# A nanobody against a gammaproteobacterial transcriptional regulator

The surface covered by this nanobody was mostly helical and rich in arginine, with acidic residues and hydrophobic patches in between. It belonged to a transcriptional regulator from Gammaproteobacteria. All structures and outcomes here were computed, and none came from a binding experiment.

Target sequence: MSLPPLYALRAFEVAARVNSFSKAAEVLNITPGAVSRHVRTLEMWFDCELFKRQGPRVEISEAGRVLAGQLHEGFRSIEWACRAFRSEKPPVAAEGTQYAHHEMVA

Starting nanobody: QVQLQESGGGLVQAGGSLRLSCAVSGIDFSIYDIYWYRQAPGKQRELVAIITDTGKTKYADSAKGRFTISRDNTKNTVYLQMDNLKPEDTAVYYCNASVLFVDYWGQGTQVTVSS

Co-folded model of the target and the binder:
Amino acid sequence: MSLPPLYALRAFEVAARVNSFSKAAEVLNITPGAVSRHVRTLEMWFDCELFKRQGPRVEISEAGRVLAGQLHEGFRSIEWACRAFRSEKPPVAAEGTQYAHHEMVA
Amino acid sequence: QVQLQESGGGLVQAGGSLRLSCAVSGIDFSIYDIYWYRQAPGKQRELVAIITDTGKTKYADSAKGRFTISRDNTKNTVYLQMDNLKPEDTAVYYCNASVLFVDYWGQGTQVTVSS
């Protein structure tokens, strides 16, 4: 079994945290349409609903909550490992630069 | 505009304690993971600790048992309690707010531990 796209899993995990595609899009610096497509990609891959669509509103499903909880732990482990390995990276946050926003893993 | 402001650094004798704070504004603090890093003169910046948006923590080996990270989402602030300080802990300490590598950095606060 292959993995689903990691960028879709990442977008889903953020959307689950904020329970909003538009807020997740803002955090990830992408469009709400892109967040929606990433979530749809995962729903097709898993053959299950991860968010309930109630008109213009979305709400995470029970399956979505279970998946998001496990992804939360998994991504934190990956992030810790990468950051510990790259500890020499110089700071850029003093200016609130767009560089920090654009260094997201694709 | 996003700001991270570290404070609470200073000069302390070995065996002493300091509590660092990182006040965060301009983002939805409650969804960000917060990291503490430090950089000693002439050394690479190293990771010290993380507290996740849900309050889970992890520490570098150098910090385990002596440092405690905590957060208060009502004050948009993260703390690093540093106990039993050693001269080796002398460094500039930085906070970092992140969602999966979307990062914001503070300016740092100096901690100096005299023998």
């Amino acid at each position: 079994m292959s993995l689903p796209p990691l960028y879709a899993l990442r977008a889903f995990e953020v959307a689950a945290r904020v329970n909003s595609f538009s807020k997740a899009a803002e955090v990830l610096n992408i469009t709400p349409g892109a967040v929606s497509r990433h979530v749809r990609t995962l729903e097709m891959w898993f053959d299950c609903e991860l968010f309930k669509r109630q008109g213009p509103r979305v709400e995470i499903s029970e399956a979505g909550r279970v998946l998001a909880g496990q992804l939360h732990e998994g991504f934190r482990s990956i992030e810790w490992a990468c950051r510990a390995f790259r500890s020499e990276k110089p700071p850029v946050a003093a200016e609130g630069t767009q560089y920090a926003h654009h260094e997201m893993v694709a | 505009q996003v700001q991270l402001q570290e404070s609470g650094g200073g000069l302390v004798q070995a065996g002493g304690s300091l509590r660092l704070s990182c006040a965060v504004s301009g983002i939805d603090f409650s969804i960000y993971d917060i990291y503490w890093y430090r950089q000693a003169p002439g050394k690479q910046r190293e990771l010290v600790a993380i507290i996740t948006d849900t309050g889970k923590t992890k520490y570098a080996d150098s910090a385990k048992g002596r440092f405690t990270i905590s957060r208060d989402n009502t004050k948009n602030t993260v703390y690093l309690q540093m106990d039993n300080l050693k001269p080796e802990d002398t460094a500039v300490y930085y906070c970092n707010a992140s969602v999966l590598f979307v990062d914001y950095w503070g300016q740092g606060t100096q901690v100096t531990v005299s023998s």

Numbering runs sequentially along each chain and follows no antibody scheme. On the target, Arg10, Val14, Arg17 and Val27 formed one side of the site, and Arg76, Glu79, Trp80 and Arg83 the other. Each design was made from, and compared with, the best so far, called the reference. Replaced residues always belong to the binder, and the partners they touch belong to the target.

## Y35Q/S98G/V102I

Tyr35 in CDR1 lay against target Glu79 and hydrogen-bonded to Arg83. In CDR3, Ser98 bonded to both, while Val102 grazed Arg10 and Val27. Predicted affinity fell sharply against the starting design, and no reliable pose emerged. Two partners of Arg83 had changed together, so no single replacement could be blamed.

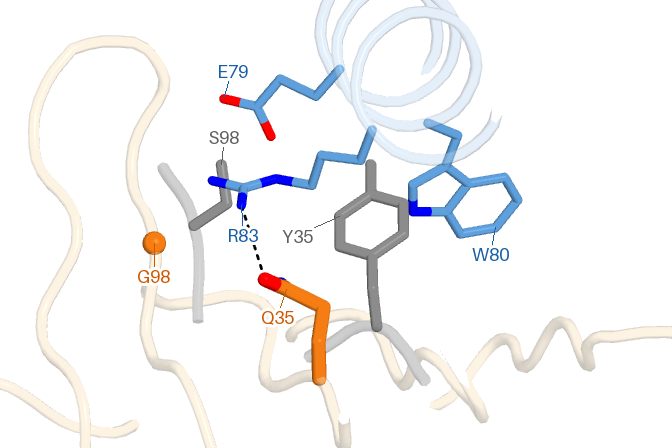
Y35Q and S98G near target Glu79, Trp80 and Arg83, with old side chains gray, new ones orange and target residues blue. These views use one predicted model apiece and draw its polar contacts as dashes; the discussion ignores those that don't recur across predictions.

## S98D/V102I/D103Y

Alongside Ser98 and Val102, this design changed CDR3's Asp103, which formed a salt bridge with target Arg83 but sat near the like-charged Glu79. With these replacements, affinity was expected to be far lower. The binder could not be placed with confidence. Losing the salt bridge may have contributed, though its effect was not isolated.

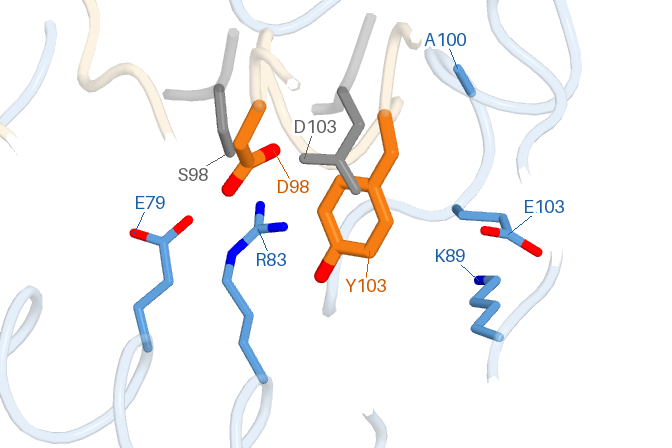
S98D and D103Y, laid onto the reference pose, near target Glu79 and Arg83.

## S98D

Here only Ser98, the link between target Glu79 and Arg83, changed. The variant's modelled engagement faded severely, leaving no trustworthy pose. Aspartate might seem a natural partner for arginine, but it probably brought negative charge too near Glu79 and could not donate a hydrogen bond as serine did.

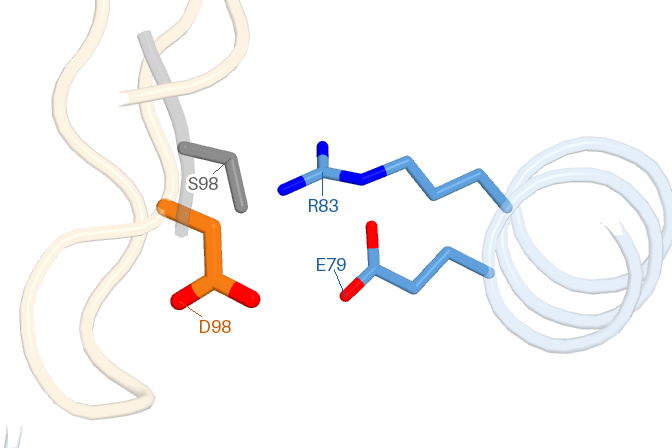
S98D beside target Glu79 and Arg83.

## V99I

Val99 in CDR3 rested on target Val14 and Val27. The computed effect of V99I on binding was favorable, and this design became the reference. Ile99 contacted Arg17 and Val27, and binder Leu100 reached target Leu28. The extra carbon plausibly filled the patch better, outweighing the loss of the binder's Tyr35 and Ser98 contacts with Glu79 and its Asp53 salt bridge with Arg76.

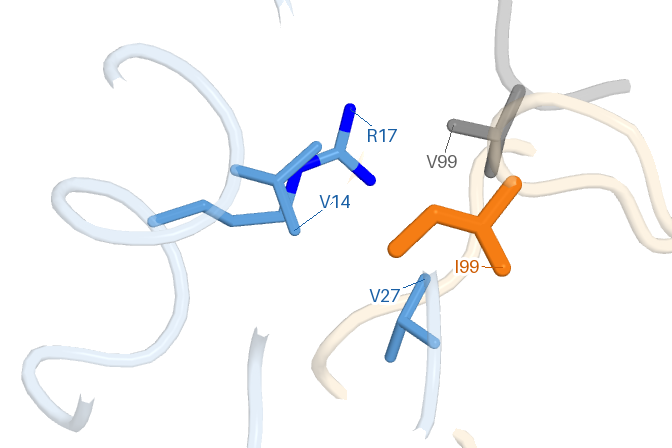
V99I among target Val14, Arg17 and Val27.

## I99F

Ile99 now lay between target Arg17 and Val27. Predicted affinity dropped steeply following I99F, and the model found no convincing pose. A rigid aromatic ring probably exceeded the space that had suited a branched aliphatic chain.

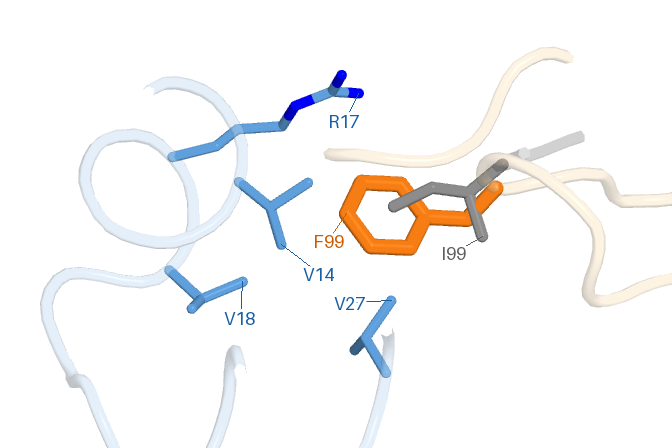
I99F with target Val14, Arg17, Val18 and Val27.

## D33W/Y35S/S98W

Asp33 in CDR1 formed salt bridges with target Arg17 and Arg76, while Tyr35 and Ser98 hydrogen-bonded to Arg83. Once all three were replaced, expected affinity was much lower, with no dependable pose. Removing a charge and adding two large rings may have disrupted this polar center, but the individual costs were unknown.

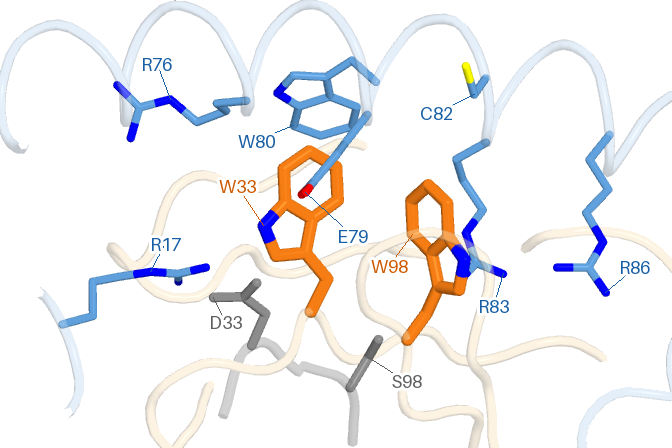
D33W and S98W near target Arg17, Arg76, Glu79 and Arg83.

## L100S

Leu100 in CDR3 pressed against target Arg10, Val14 and Leu28. The L100S variant's predicted engagement intensified greatly, making it the new reference. Ser100 hydrogen-bonded to Arg10, and binder Val102 settled onto Val27. A small hydroxyl apparently suited the charged arginine better than a bulky hydrocarbon did, and may have let the loop sit more comfortably.

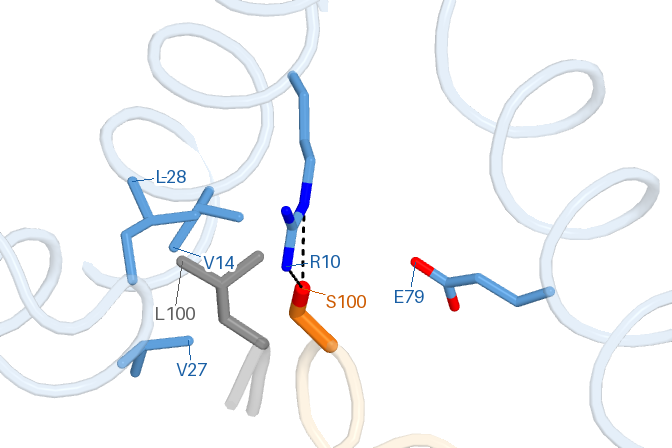
L100S near target Arg10, Val14 and Leu28.

## T52H

Thr52 in CDR2 touched target His72 and Arg76. The modelled effect of T52H was detrimental. His52 kept only Arg76, and the binder shifted, gaining contacts from its Gln44 to target Ser87 and Pro90 and a salt bridge from its Asp53 to Arg76. These did not compensate, perhaps because the ring fitted poorly where threonine had been snug.

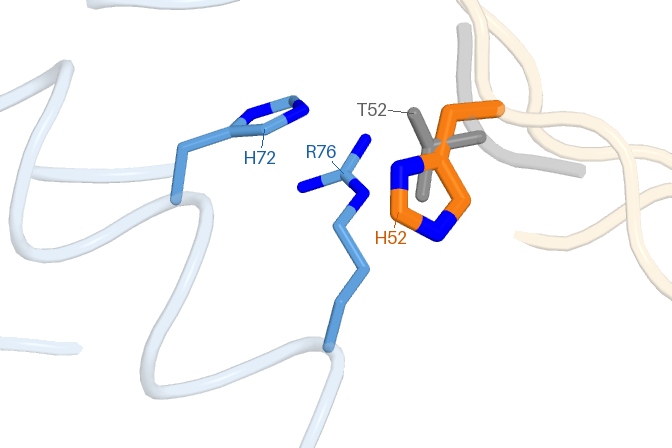
T52H beside target His72 and Arg76.

## I99Y/S100L/V102R

Ile99 contacted target Arg17 and Val27, Ser100 bonded to Arg10, and Val102 leaned on Val27. Computed affinity decreased drastically after these replacements, and the pose was uncertain. The design combined an aromatic at 99 with the return of leucine at 100, both disfavored earlier, so Arg102 could not be judged.

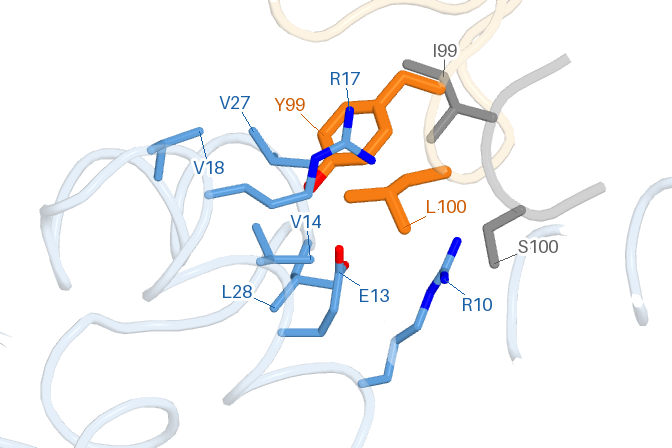
I99Y and S100L near target Arg10, Val14, Arg17 and Val27.

## D33Y

Asp33 paired with target Arg17 and Arg76, despite the nearby Glu79. With D33Y in place, predicted affinity was far lower. Tyr33 lay against Arg17 and Glu79, the pose moved, and binder Thr52 left His72, although binder Tyr35 gained a bond to Glu79. The two salt bridges were evidently worth more than relief from one like charge.

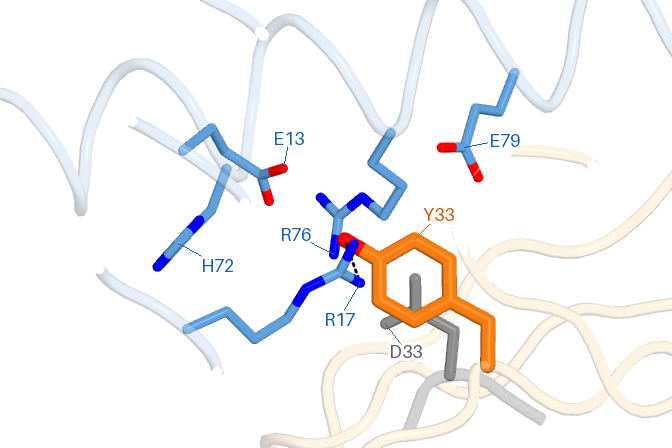
D33Y among target Arg17, Arg76 and Glu79.

## I31D/Y59M/V102Q

Ile31 in CDR1 touched target Val18 and bonded to Arg17 through its backbone. Tyr59 in CDR2 only brushed Trp80, and Val102 rested on Val27. This variant's modelled engagement strengthened, and it became the reference. Asp31 and Met59 kept their predecessors' contacts, while Gln102 added a hydrogen bond to the Val27 backbone. Binder Ile99 also gained Val14, and Ser100 a backbone bond to Arg10. Gln102 was a plausible contributor, but it was never tested alone.

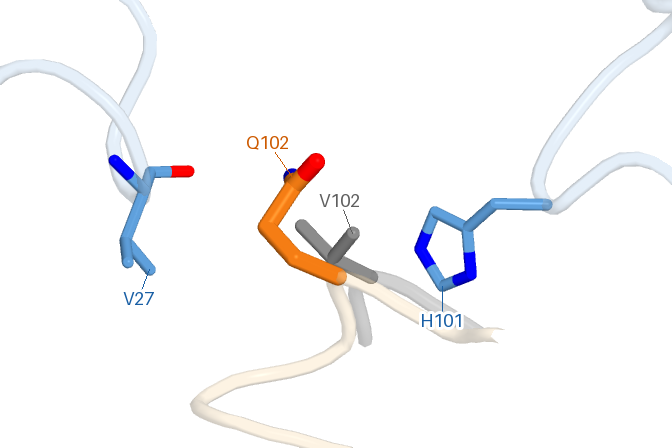
V102Q with target Val27 and His101.

## D31N

Asp31 made a backbone hydrogen bond to target Arg17 and contacted Val18. The predicted effect of D31N was about neutral, so the reference stayed. Asn31 kept the bond but lost Val18, and binder Arg45 took over from Gln44 at target Glu88. The charge at 31 seemed unimportant, as befits a bond made by the main chain.

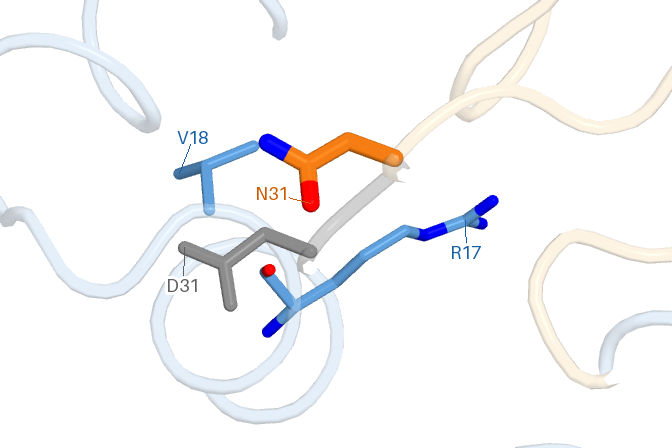
D31N beside target Arg17 and Val18.

## Y32W/I50W/F101Y

Tyr32 in CDR1 skimmed target Arg17, Ile50 in CDR2 sat on Trp80, and Phe101 in CDR3 covered Glu79 and Arg83. Expected affinity declined steeply following these replacements. In a shifted pose, Trp32 had no steady partner, Trp50 touched Arg76 and Trp80, and Tyr101 moved to Leu28 and Arg10, hydrogen-bonding to the latter. Binder Ile99 lost Val14, and Ser100 lost its backbone bond. The combined bulk may have unseated CDR3.

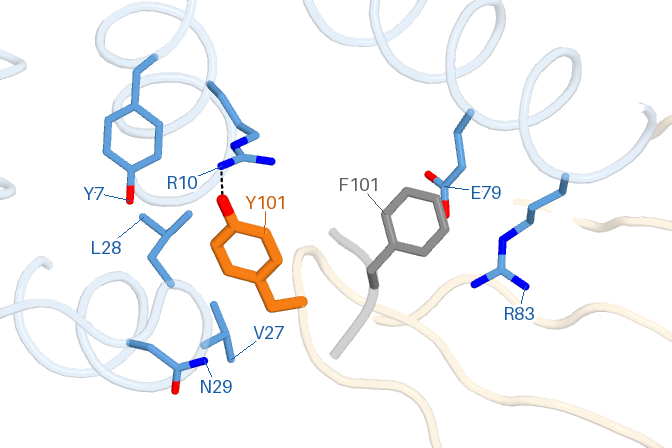
F101Y near target Arg10, Leu28, Glu79 and Arg83.

## F101Q

This design changed only Phe101, which lay across target Glu79 and Arg83. Once glutamine was there, computed affinity was lower. Gln101 merely grazed Arg10, and binder Ser100 lost its backbone bond to that residue, though binder Asn96 gained a bond to Arg83. The phenyl ring probably braced the loop against the carbon stems of the two charged side chains.

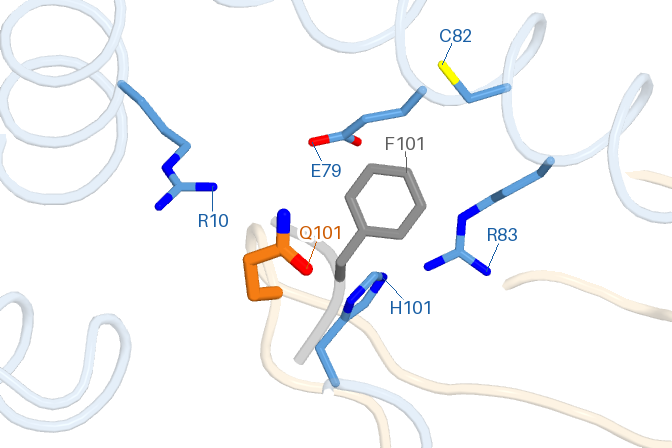
F101Q near target Arg10, Glu79 and Arg83.

## S98E

Ser98 hydrogen-bonded to target Arg83 in the reference. The S98E variant's predicted engagement weakened severely, and no credible pose remained. A longer acid did no better than aspartate, suggesting that this spot near Glu79 needed a small, uncharged side chain.

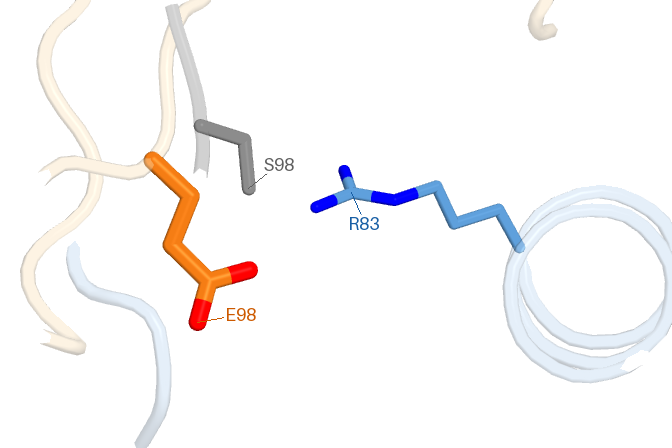
S98E, laid onto the reference pose, beside target Arg83.

## D28Q

Asp28 in CDR1 had only a glancing contact with target Lys23. The modelled effect of D28Q was essentially neutral, and it was not carried forward. Gln28 found no lasting partner, so this peripheral charge pair had probably contributed little.

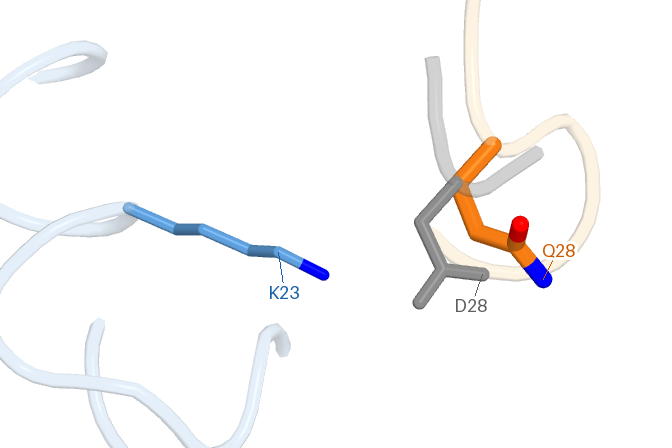
D28Q near target Lys23.

## D31L

Asp31 still touched target Val18 and bonded to Arg17 through its backbone. Predicted affinity was roughly maintained following D31L, and the reference was unchanged. Leu31 kept both contacts, while binder Gln44 left target Glu88. Acidic, amide and aliphatic side chains thus performed alike, again pointing to the backbone as the useful part.

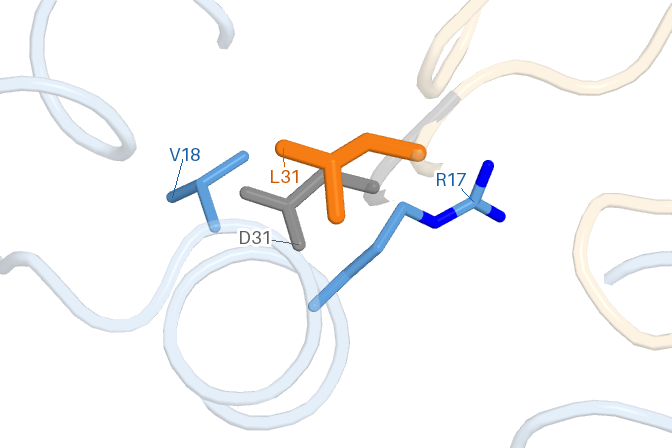
D31L beside target Arg17 and Val18.

## Y32H/D53T/D103E

Tyr32 lightly touched target Arg17, Asp53 in CDR2 contacted Arg17 and bonded to His72, and Asp103 paired with Arg83. With all three replaced, affinity was expected to be much lower, and the binder had no reliable placement. Losing the acid at 53 or lengthening the one at 103 could have mattered, but the cause was unresolved.

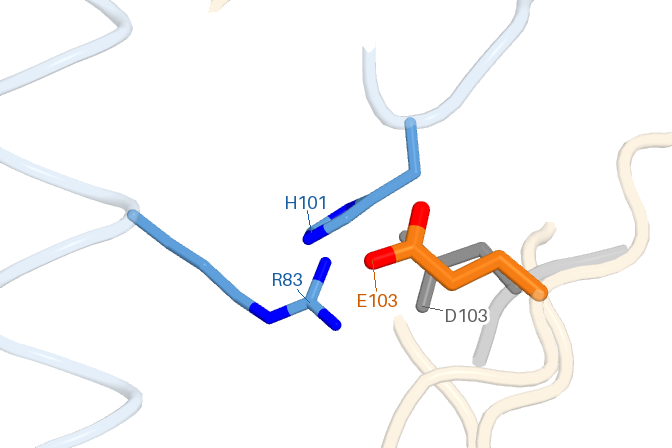
D103E, laid onto the reference pose, with target Arg83 and His101.

## Y35V

Tyr35 both lay against target Arg83 and hydrogen-bonded to it. The Y35V variant's computed engagement faded. Val35 still touched Arg83, and binder Phe101 gained target Cys82, but the hydrogen bond was gone. Tyrosine's reach and hydroxyl probably served this arginine better than a short hydrocarbon could.

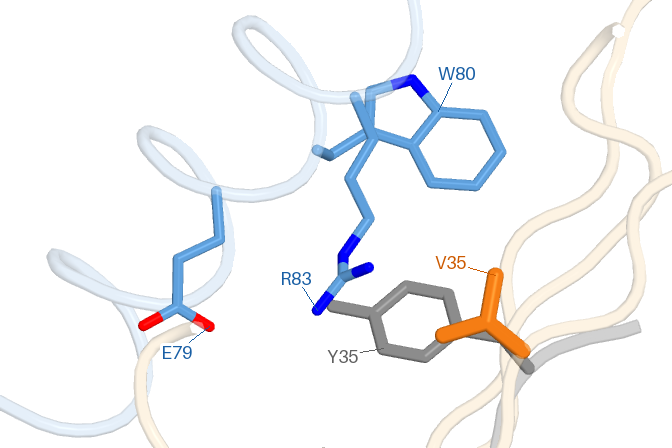
Y35V near target Glu79, Trp80 and Arg83.

## What the predictions favored

The best design carried I31D/Y59M/V99I/L100S/V102Q. It had a confidently modelled interface and was predicted to bind far better than the start.

Final nanobody: QVQLQESGGGLVQAGGSLRLSCAVSGIDFSDYDIYWYRQAPGKQRELVAIITDTGKTKMADSAKGRFTISRDNTKNTVYLQMDNLKPEDTAVYYCNASISFQDYWGQGTQVTVSS

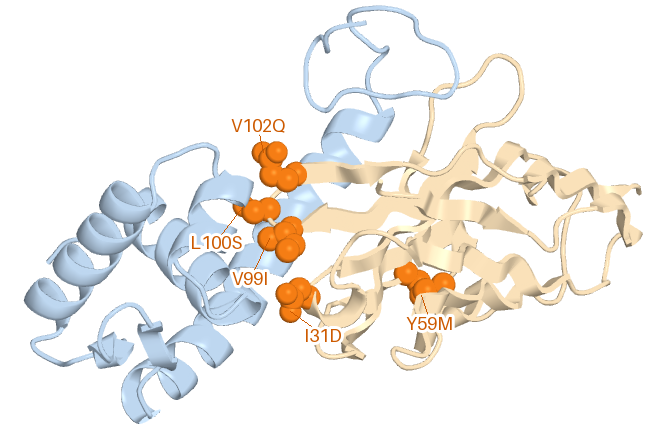
The whole final complex, with the target pale blue, the binder pale orange and side chains that differ from the start as orange spheres.

The predictions favored a binder that met the target's arginines with well-placed polar groups. Binder Asp33 bridged Arg17 and Arg76, and Ser100 bonded to Arg10. Target Arg83 was held by the hydroxyls of binder Tyr35, Tyr37 and Ser98 and by the charge of Asp103.

Nonpolar contacts were favored at moderate size, with binder Ile99 on target Val14, Arg17 and Val27, and Phe101 across Glu79 and Arg83. Binder Gln102 bonded to the Val27 backbone, and Leu47, Ile50 and Lys58 covered Trp80, though none of these four was tested alone. Binder positions 28 and 31 tolerated the replacements tried.

The predictions argued against an acid at binder position 98, rings at 33, 52 or 99, leucine at 100, and giving up the aromatic side chains at 35 and 101.